# An antibody Fv against a Verrucomicrobiota nucleotidyltransferase

The binder covers a mixed surface on a nucleotidyltransferase from Verrucomicrobiota: a helix rich in phenylalanine and methionine, neighbouring strands that place aspartates beside aromatic rings, and the surrounding loops. Every structure and every verdict on binding here comes from computation, not from experiment.

Target sequence: MKNKHTILQIIRGIEPEIRDFGVANLWMFGSAARDETIIHDVDFLVEFVDRPSFMAFMNLKFFLEEKIGMPVDLFTKQSCPDRFMRRIKSDLLHVA

Starting Fv: VH: EVQLVESGGGLVQPGGSLRLSCAASGFEDDDGVTHWVRQAPGKGLEWVAYIVLVQGSTSYADSVKGRFTISADTSKNTAYLQMNSLRAEDTAVYYCARLFDFQAFPTFYWGQGTLVTVSS VL: DIQMTQSPSSLSASVGDRVTITCRASQSVRTKLAWYQQKPGKAPKLLIYSKFSDTSGVPSRFSGSRSGTDFTLTISSLQPEDFATYYCQQEYSTSFEFTFGQGTKVEIK

Modelled complex:
């Protein structure tokens, strides 16, 4: 089980690889971004330079899971409903 | 109006074969994953197989490996399940399910199912 | 492989009751879980993906939670349309395979 600080250090160390997936921006949200005592998974909002293929999207998710060692939920900014975006807005932490 | 329509079910003797079809309409994206899931009468849901629509990779439940083959024709927006060497335990309603938008909240569209009965 | 043990297999409840259904994973690492509702003669409907209940058309009375390897679906105040069978479904982190629990039938008392 990793905390917020450790997760952020991992992300900084893999930023070039994240960019190689075609990522323009990456935000963390949810319990990890709030640095809660118990974090079961890590939530990310991603913005791609161009619309990814299904496998490109899933390979980014798998890559983040491998490097962080925790389950990852991955969502694109463009595809999420406005109600969901409003709910998470206060948690968003730009990480890449 | 997004729809999935299964077809090809019916009555077949043990050892026989059937090919199921899952026709998709109203989807804007040809990419994603399609699953077959079955439900024997009075029983729970059992995953059968998936195919990644554009990339083409597949996987099968152990109970059907070597007997069933999943495929897709993206030009027709249709996935198929070729079922060979059918057994009585393959009797089930077969659903196809397809991920609508892999970049948002996961929403699977499900068809209404097609019944396969394997009986002497 | 991870096995999902869902409990109870059935329950009887009245309109307005709080209902809790549990799904236990045999192994906890990298387990994420979805909950589905199925009515007789109909295809399953997704209720909750992981911890997110904010899917279109899902009432707020449905919620999911986790404690270790135990995942819980809660219906805070049971409604007449909630009498159905509920399934948990596990998502593996490196494949697209589904694994379903055995189901919980919720019946009217």
């Amino acid at each position: 089980m990793k905390n917020k600080h450790t997760i952020l250090q991992i992300i900084r160390g893999i930023e070039p690889e994240i960019r190689d997936f075609g990522v323009a921006n990456l935000w963390m949200f949810g319990s990890a971004a709030r640095d809660e005592t118990i974090i079961h998974d890590v939530d990310f909002l991603v913005e791609f330079v161009d619309r990814p293929s299904f496998m490109a999207f899933m390979n980014l998710k798998f890559f983040l899971e491998e490097k962080i060692g925790m389950p990852v939920d991955l969502f694109t900014k463009q595809s999420c409903p406005d109600r969901f975006m409003r709910r998470i807005k206060s948690d968003l932490l730009h990480v890449a | 109006e997004v729809q999935l329509v299964e077809s090809g079910g019916g009555l077949v003797q043990p050892g026989g074969s059937l090919r199921l079809s899952c026709a998709a309409s109203g989807f804007e994206d040809d990419d994603g994953v399609t699953h077959w899931v079955r439900q024997a009468p009075g029983k729970g849901l059992e995953w059968v197989a998936y195919i990644v629509l554009v990339q083409g990779s597949t996987s099968y439940a152990d109970s059907v490996k070597g007997r069933f083959t999943i495929s897709a024709d993206t030009s027709k927006n249709t996935a198929y399940l070729q079922m060979n060497s059918l057994r009585a335990e393959d009797t089930a309603v077969y659903y196809c399910a397809r991920l609508f938008d892999f970049q948002a909240f996961p929403t699977f569209y499900w068809g209404q199912g097609t019944l396969v009965t394997v009986s002497s | 492989d991870i096995q999902m043990t869902q409990s109870p297999s059935s329950l009887s409840a009245s309109v307005g009751d709080r209902v809790t259904i549990t799904c236990r994973a045999s192994q906890s690492v990298r387990t994420k879980l979805a909950w589905y509702q199925q009515k007789p003669g109909k295809a399953p409907k997704l209720l909750i993906y992981s911890k997110f209940s904010d899917t279109s058309g899902v009432p707020s009375r449905f919620s999911g939670s986790r404690s270790g390897t135990d995942f819980t679906l809660t219906i805070s105040s049971l409604q007449p349309e909630d009498f159905a069978t509920y399934y948990c479904q596990q998502e593996y982190s490196t494949s697209f395979e589904f694994t379903f629990g055995q189901g919980t039938k919720v019946e009217i008392k």

Numbering is sequential along each chain and follows no antibody scheme. Binder residues are labelled heavy or light; all others belong to the target.

At the start, heavy Asp31, heavy Phe102 and light Phe96 gather around Phe54 on the helix. Heavy Phe105 and light Phe52 cover Phe75 and Phe84, while light Lys32 and light Lys51 face an acidic patch made of Asp41, Asp43 and Asp73. Each variant is built on, and compared with, the best design so far, called the parent.

## The light-chain loops and the Phe54 helix

Checked light Y49F and light E91Y in silico; the pair looks like a large downgrade in predicted binding. In the parent, light Tyr49 in the framework only grazes Asp73, and light Glu91 in CDR-L3 has no lasting contact with the target. The variant cannot be placed on the target reliably, so contacts do not explain the loss. The starting design remains the parent.

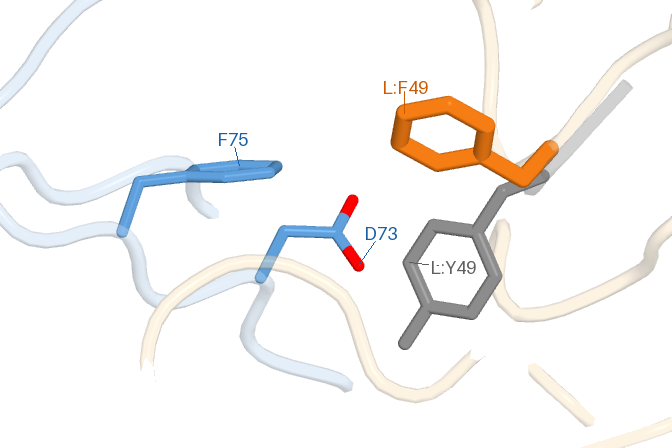
Light Y49F laid onto the parent's pose near Asp73 and Phe75, with the old side chain gray, the new one orange and target residues blue. Each close-up shows one of several predicted models, with close polar atoms joined by dashes; only those that persist from model to model count as bonds in the text.

Carrying heavy F102Y and light T94R, the modelled complex appears more stable than the parent's. Heavy Tyr102 in CDR-H3 keeps its ring against Ser53, Phe54 and Phe57 and adds hydrogen bonds to the backbone of Pro52 and Phe54. In CDR-L3, where light Thr94 only brushes Phe62, the longer, positive arginine forms a salt bridge with Glu66. Either polar gain could account for the improvement, and both edits are carried forward.

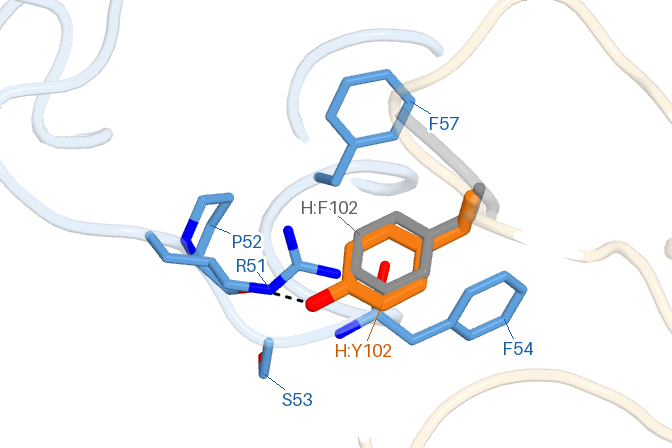
Heavy F102Y beside the target's Pro52, Ser53, Phe54 and Phe57.

Against the target, light S50L with light F96L makes for a worse predicted binder. Light Leu50 in CDR-L2 rests on Asp73 and Phe75, where serine only skims the acidic patch. Light Leu96 keeps Phe54 and Met58 but lacks the ring's reach to Met55 and Phe62. Thinner coverage of the helix may be costly, as may a greasy side chain beside a carboxylate. Neither edit is kept.

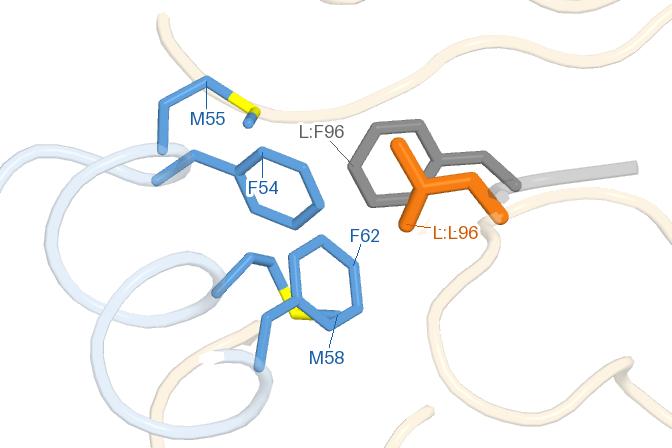
Light F96L facing the target's Phe54, Met55, Met58 and Phe62.

## CDR-H3 between helix and strand

For the variant with heavy A104T and light S50G, we'd expect binding to be weaker than the parent's. Heavy Ala104 sits against Ser79, whereas the branched threonine makes only glancing contact with Phe75 and Cys80. Light Gly50 gives up serine's faint contacts, and the salt bridge from light Asp54 to Arg87 disappears. The threonine may fit this stretch of CDR-H3 poorly, though the edits cannot be separated. The parent stays.

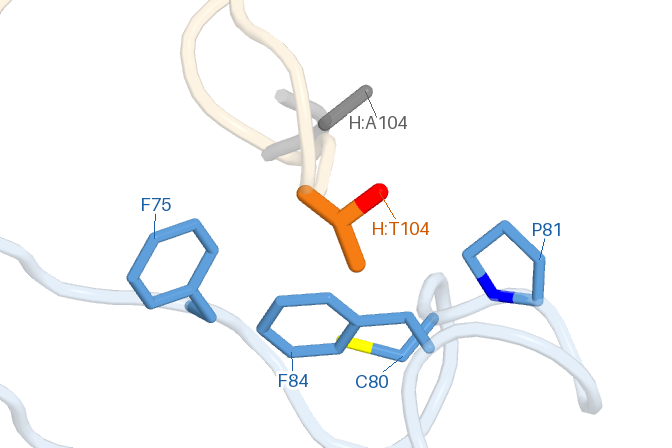
Heavy A104T near the target's Phe75, Cys80, Pro81 and Phe84, with the parent laid onto the new pose.

For binding to the target, heavy D101L with heavy Y102Q is predicted to be beneficial. Heavy Asp101 hydrogen-bonds to Ser79, but leucine there lies against Phe54 and Phe57. Heavy Gln102 relinquishes the tyrosine's hold on those rings and finds no steady partner. Meanwhile, heavy Pro106 meets Phe57 and Met58, and heavy Ala104 gains a backbone-to-backbone hydrogen bond with Thr76. The loop seems to rearrange, with leucine taking over the hydrophobic role. Both edits enter the parent.

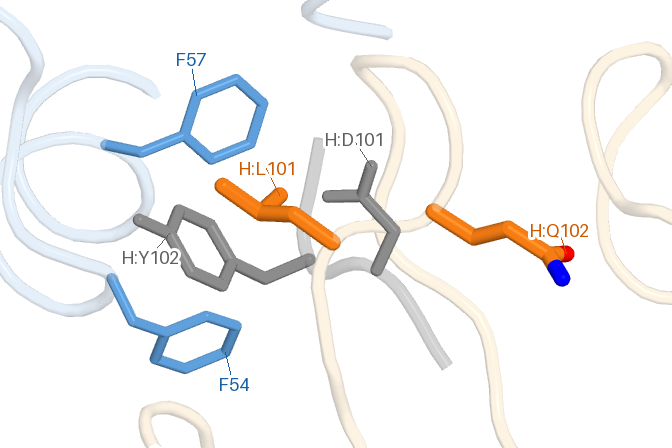
Heavy D101L and Y102Q with the target's Phe54 and Phe57, the parent laid onto the new pose.

Within the binding region, heavy G32D with heavy L101I strongly disfavors predicted binding. Heavy Asp32 in CDR-H1 presses against Phe54, which glycine hardly reaches, and heavy Ile101 retains Phe54 and Phe57. However, heavy Ala104 loses its bond to Thr76, and heavy Pro106 leaves Met58. A charge against an aromatic face, or a beta branch that distorts CDR-H3, could be responsible. Both edits are dropped.

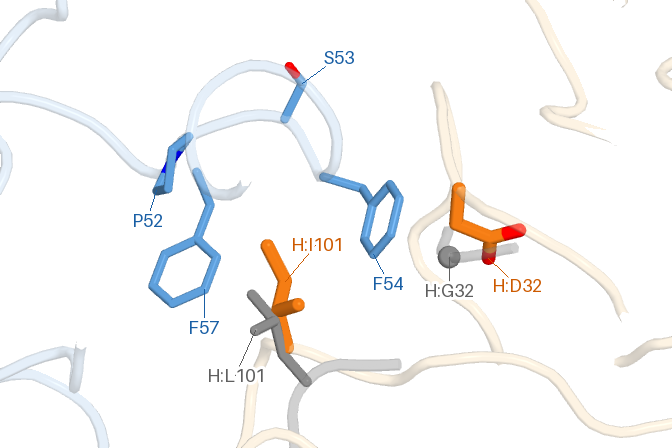
Heavy L101I and G32D around the target's Pro52, Ser53, Phe54 and Phe57.

Checked heavy A104G and light K32R in silico; together they look like an upgrade in predicted binding. Heavy Gly104 sheds alanine's packing against Thr76, Ser79 and Cys80 but preserves the backbone bond to Thr76. Light Arg32 in CDR-L1 keeps lysine's salt bridges to Asp41 and Asp73 and also leans on Asp41. Glycine may ease the loop against the strand, and the broad guanidinium may suit the clustered acids. This variant becomes the parent.

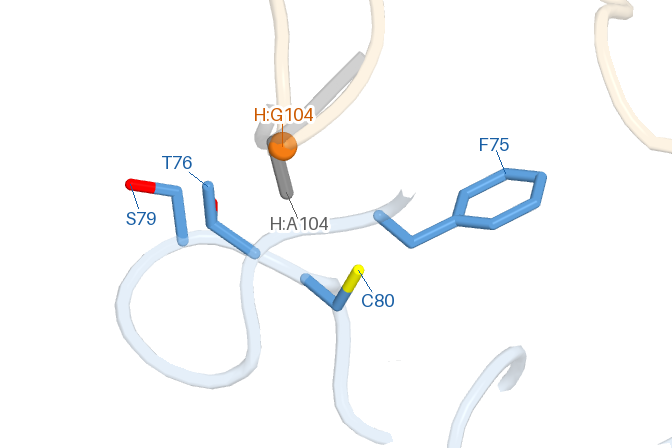
Heavy A104G alongside the target's Phe75, Thr76, Ser79 and Cys80.

## Around Phe54 and Asp73

Carrying heavy D31M and light T31F, the modelled complex appears far less stable than the parent's. Heavy Asp31 touches Phe54 and hydrogen-bonds to its backbone, while methionine makes no steady contact. Heavy Asp30 takes over the bond, but heavy Asp29 loses its salt bridge to Arg51. Light Phe31, like the threonine, only skims Pro71. A displaced CDR-H1 is a plausible cause, and the parent is retained.

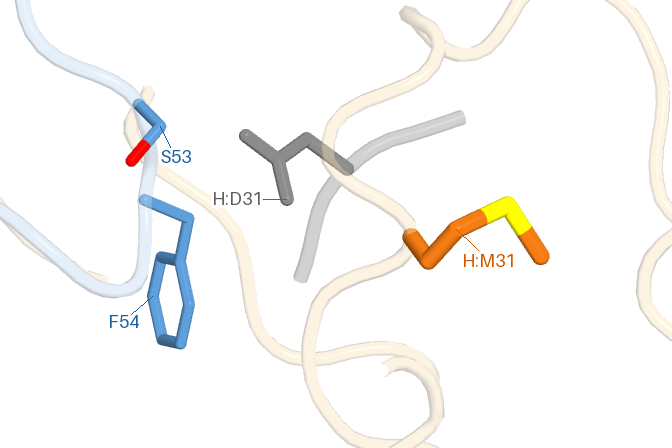
Heavy D31M near the target's Ser53 and Phe54.

Against the target, heavy F105Y with light R94T leaves predicted binding about unchanged. Heavy Tyr105 keeps the ring's contacts with Asp73 and Phe75 and adds a hydrogen bond to Asp73. Light Thr94 forfeits the salt bridge to Glu66. Gain and loss may cancel, or each may be small. Neither edit is carried forward.

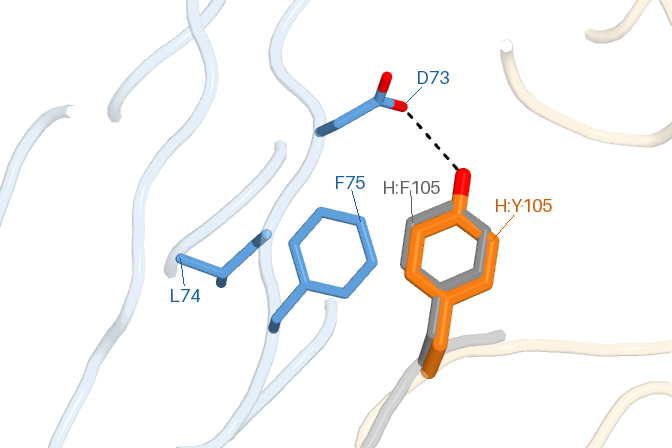
Heavy F105Y beside the target's Asp73, Leu74 and Phe75.

For the variant with heavy G32W and light F96Y, we'd expect binding to be much weaker than the parent's. Heavy Trp32 finds no stable contact, and its neighbours let go: heavy Asp31 of Phe54, heavy Asp29 of Arg51. Light Tyr96 holds Phe54, Met58 and Phe62 but misses Met55. The bulky indole may disturb CDR-H1, and a hydroxyl may be unwelcome on the oily helix. The parent stands.

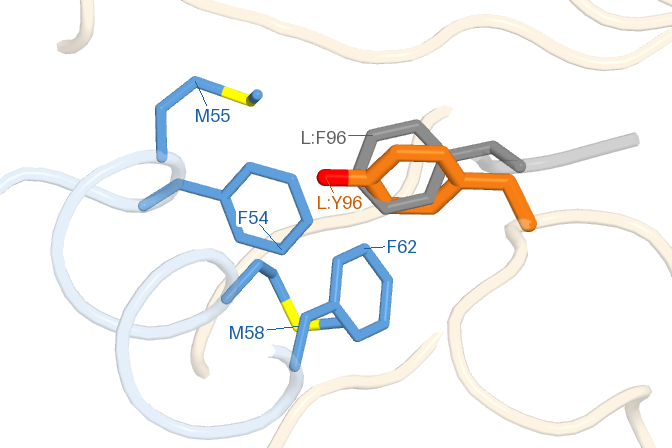
Light F96Y with the target's Phe54, Met55, Met58 and Phe62.

For binding to the target, heavy L101D with light R94T is predicted to be highly detrimental. Heavy Asp101 touches Phe54 but not Phe57, and light Thr94 again lacks the bridge to Glu66. The pose shifts, and the backbone bond to Thr76 passes from heavy Gly104 to heavy Gln103. Since light R94T is tolerated alongside heavy F105Y, suspicion falls on the charge replacing leucine, although no variant isolates it. Both reversions are discarded.

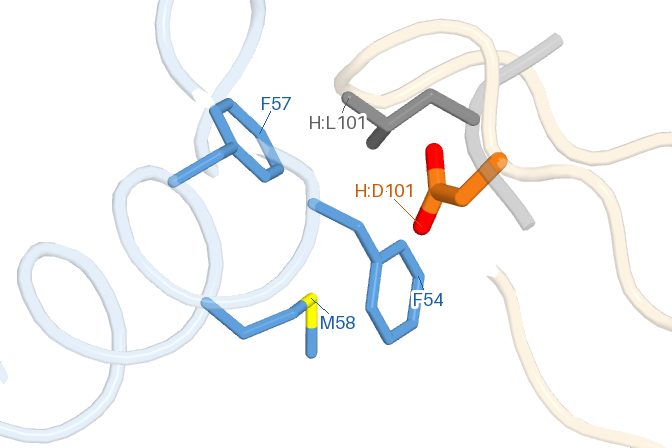
Heavy L101D near the target's Phe54, Phe57 and Met58.

Placed in the binding loops, heavy G104E and light S50N strongly disfavor computed binding. Heavy Glu104 loses the backbone bond to Thr76 and merely brushes Ser79, while nearby CDR-H3 contacts with Pro81, Asp73 and Phe57 fall away. Light Asn50 keeps serine's hydrogen bond to Asp73 and adds another to Asp41. This pattern suggests that a long, charged side chain unseats CDR-H3. The parent is unchanged.

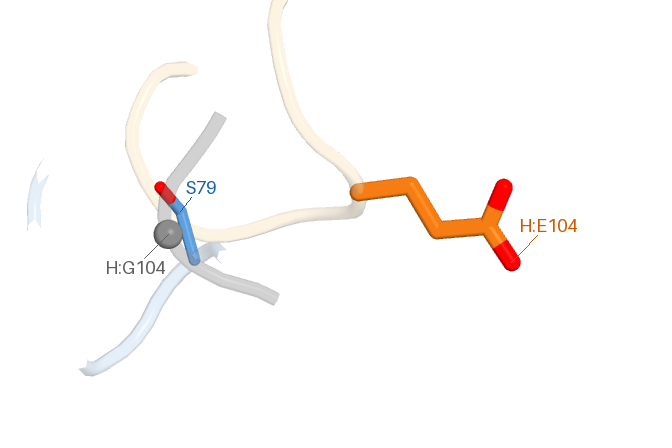
Heavy G104E near the target's Ser79, with the parent laid onto the new pose.

## The aromatic patches and their polar edges

Checked heavy L99F and heavy F105L in silico; they look like a downgrade in predicted binding. Heavy Phe99 in CDR-H3 adds Met58 to leucine's contact with Phe54, while heavy Leu105 keeps Phe75 but leaves Asp73. Heavy Gly104 loses its bond to Thr76, and light Arg32 its bridge to Asp41. Extra packing at the helix apparently does not repay a looser fit along the strand. Neither edit is adopted.

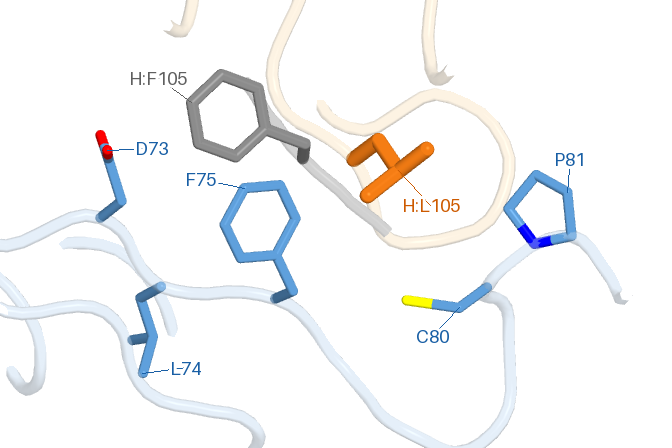
Heavy F105L among the target's Asp73, Phe75, Cys80 and Pro81.

Carrying heavy D31E and light F52N, the modelled complex appears about as stable as the parent's. Heavy Glu31 preserves the carboxylate and the bond to the Phe54 backbone, and also touches Ser53. In CDR-L2, light Phe52 spans Phe29, Asp43, Phe75, Phe84 and Arg87, whereas asparagine meets only Phe84. The ring may matter less than its footprint suggests, or glutamate may compensate. The parent stays in place.

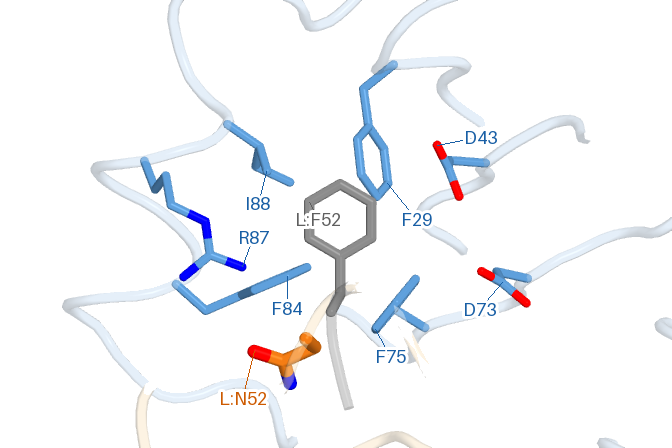
Light F52N amid the target's Phe29, Asp43, Phe75, Phe84 and Arg87.

Against the target, heavy D31N with light S50G makes for a far worse predicted binder. Heavy Asn31 still touches Phe54 but no longer bonds to its backbone, and the bridge from heavy Asp29 to Arg51 goes too. Light Gly50 lacks the hydroxyl that, in this parent, bonds to Asp73. Backbone amides at the start of a helix generally favor a negative partner, which may explain part of the loss. Both edits are set aside.

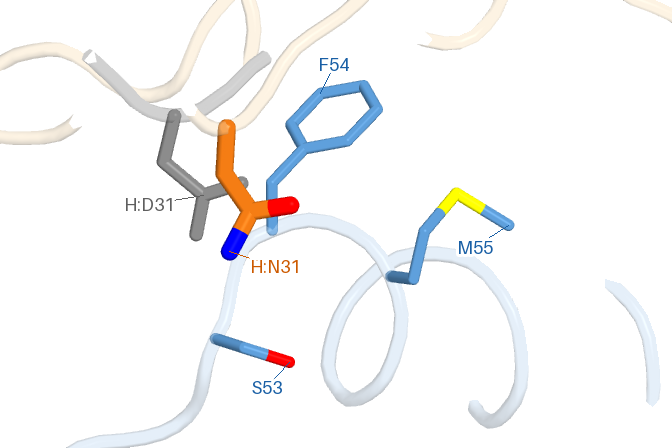
Heavy D31N beside the target's Ser53, Phe54 and Met55.

With heavy F105L and light F52L, we'd expect much weaker binding than the parent's. Both leucines still reach Phe75, but heavy Leu105 loses Asp73, and light Leu52 loses Phe29, Asp43 and Arg87. Because the light ring can be spared in the variant with light F52N, the trouble may lie in shrinking both rings over the same patch. The parent is kept.

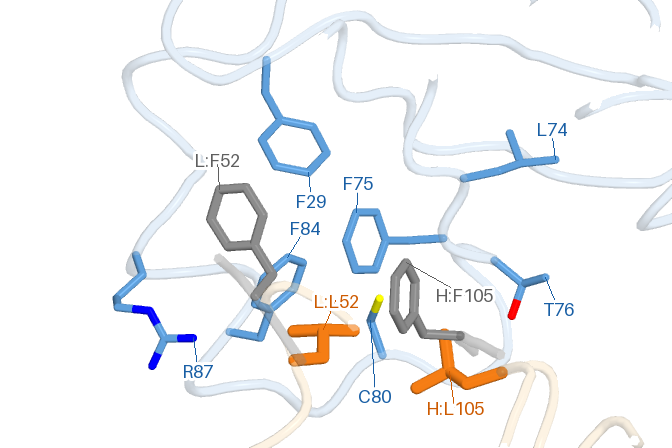
Light F52L and heavy F105L around the target's Phe29, Phe75, Phe84 and Arg87.

For binding to the target, heavy L99R with light F96V is computed to be severely detrimental. Heavy Arg99 still meets Phe54 but brings a charge to a nonpolar site. Light Val96 retains only Phe62, giving up Phe54, Met55 and Met58, and heavy Asp31 also slips off Phe54. Either edit could weaken the hydrophobic cover of the helix, and neither is kept.

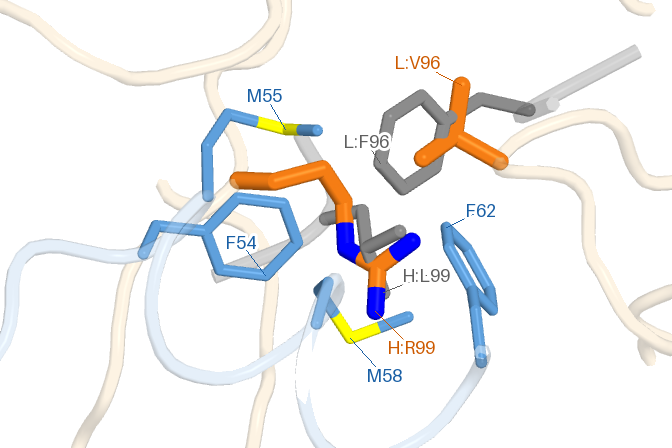
Light F96V and heavy L99R facing the target's Phe54, Met55, Met58 and Phe62.

Within the binding region, heavy D31F with heavy F105A strongly disfavors predicted binding. Heavy Phe31 makes no lasting contact, and heavy Asp30 again steps in at the Phe54 backbone. Heavy Ala105 touches Phe75 but falls short of Asp73, and light Arg32 loses its bridge to Asp41. The variant probably loosens its hold on helix and strand together, and it is not carried forward.

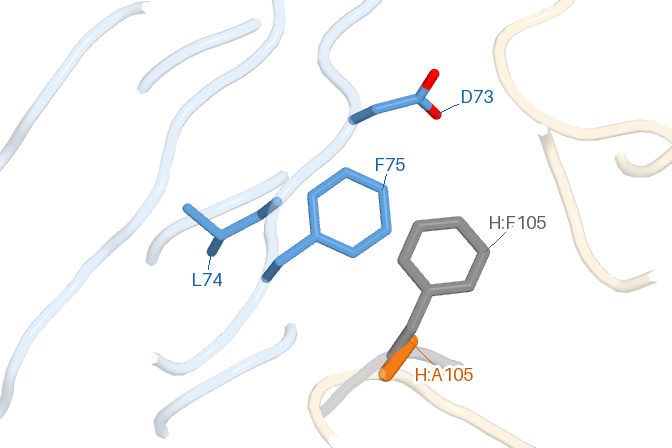
Heavy F105A by the target's Asp73, Leu74 and Phe75.

## The whole interface

The best design overall is the parent formed by adding heavy A104G and light K32R. It differs from the start by heavy D101L, F102Q and A104G and by light K32R and T94R. Its predicted binding is far better than the starting design's, and its interface is modelled with confidence.

Final Fv: VH: EVQLVESGGGLVQPGGSLRLSCAASGFEDDDGVTHWVRQAPGKGLEWVAYIVLVQGSTSYADSVKGRFTISADTSKNTAYLQMNSLRAEDTAVYYCARLFLQQGFPTFYWGQGTLVTVSS VL: DIQMTQSPSSLSASVGDRVTITCRASQSVRTRLAWYQQKPGKAPKLLIYSKFSDTSGVPSRFSGSRSGTDFTLTISSLQPEDFATYYCQQEYSRSFEFTFGQGTKVEIK

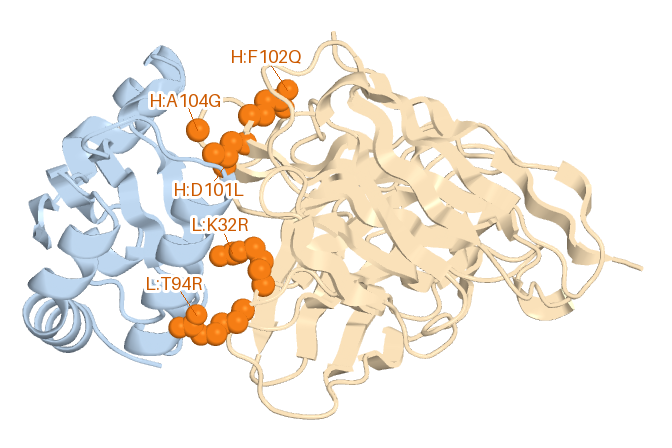
The final complex, with the target pale blue, the binder pale orange and side chains that differ from the start as orange spheres.

Since the edits come in pairs, preferences at single positions remain inferences. On the Phe54 helix, the predictions favor hydrophobic cover from heavy Leu99, heavy Leu101, heavy Pro106 and light Phe96. At its edge, they favor an acid at heavy position 31, aspartate or possibly glutamate, to bond with the Phe54 backbone, and heavy Asp29 paired with Arg51.

Along the strands, they favor glycine at heavy position 104, with its backbone bonded to Thr76, and phenylalanine or tyrosine at heavy position 105 over Asp73 and Phe75. The acidic patch is well matched by positive light Arg32 and light Lys51 and by small, polar light Ser50. Light Arg94 and light Phe52 are less clearly needed, as each is replaced in a variant predicted to match its parent.

The predictions count against variants that put charge at heavy position 99 or 101, enlarge the residue at heavy position 32 or 104, remove the acid at heavy position 31, or trade heavy Phe105 or light Phe96 for a smaller aliphatic side chain.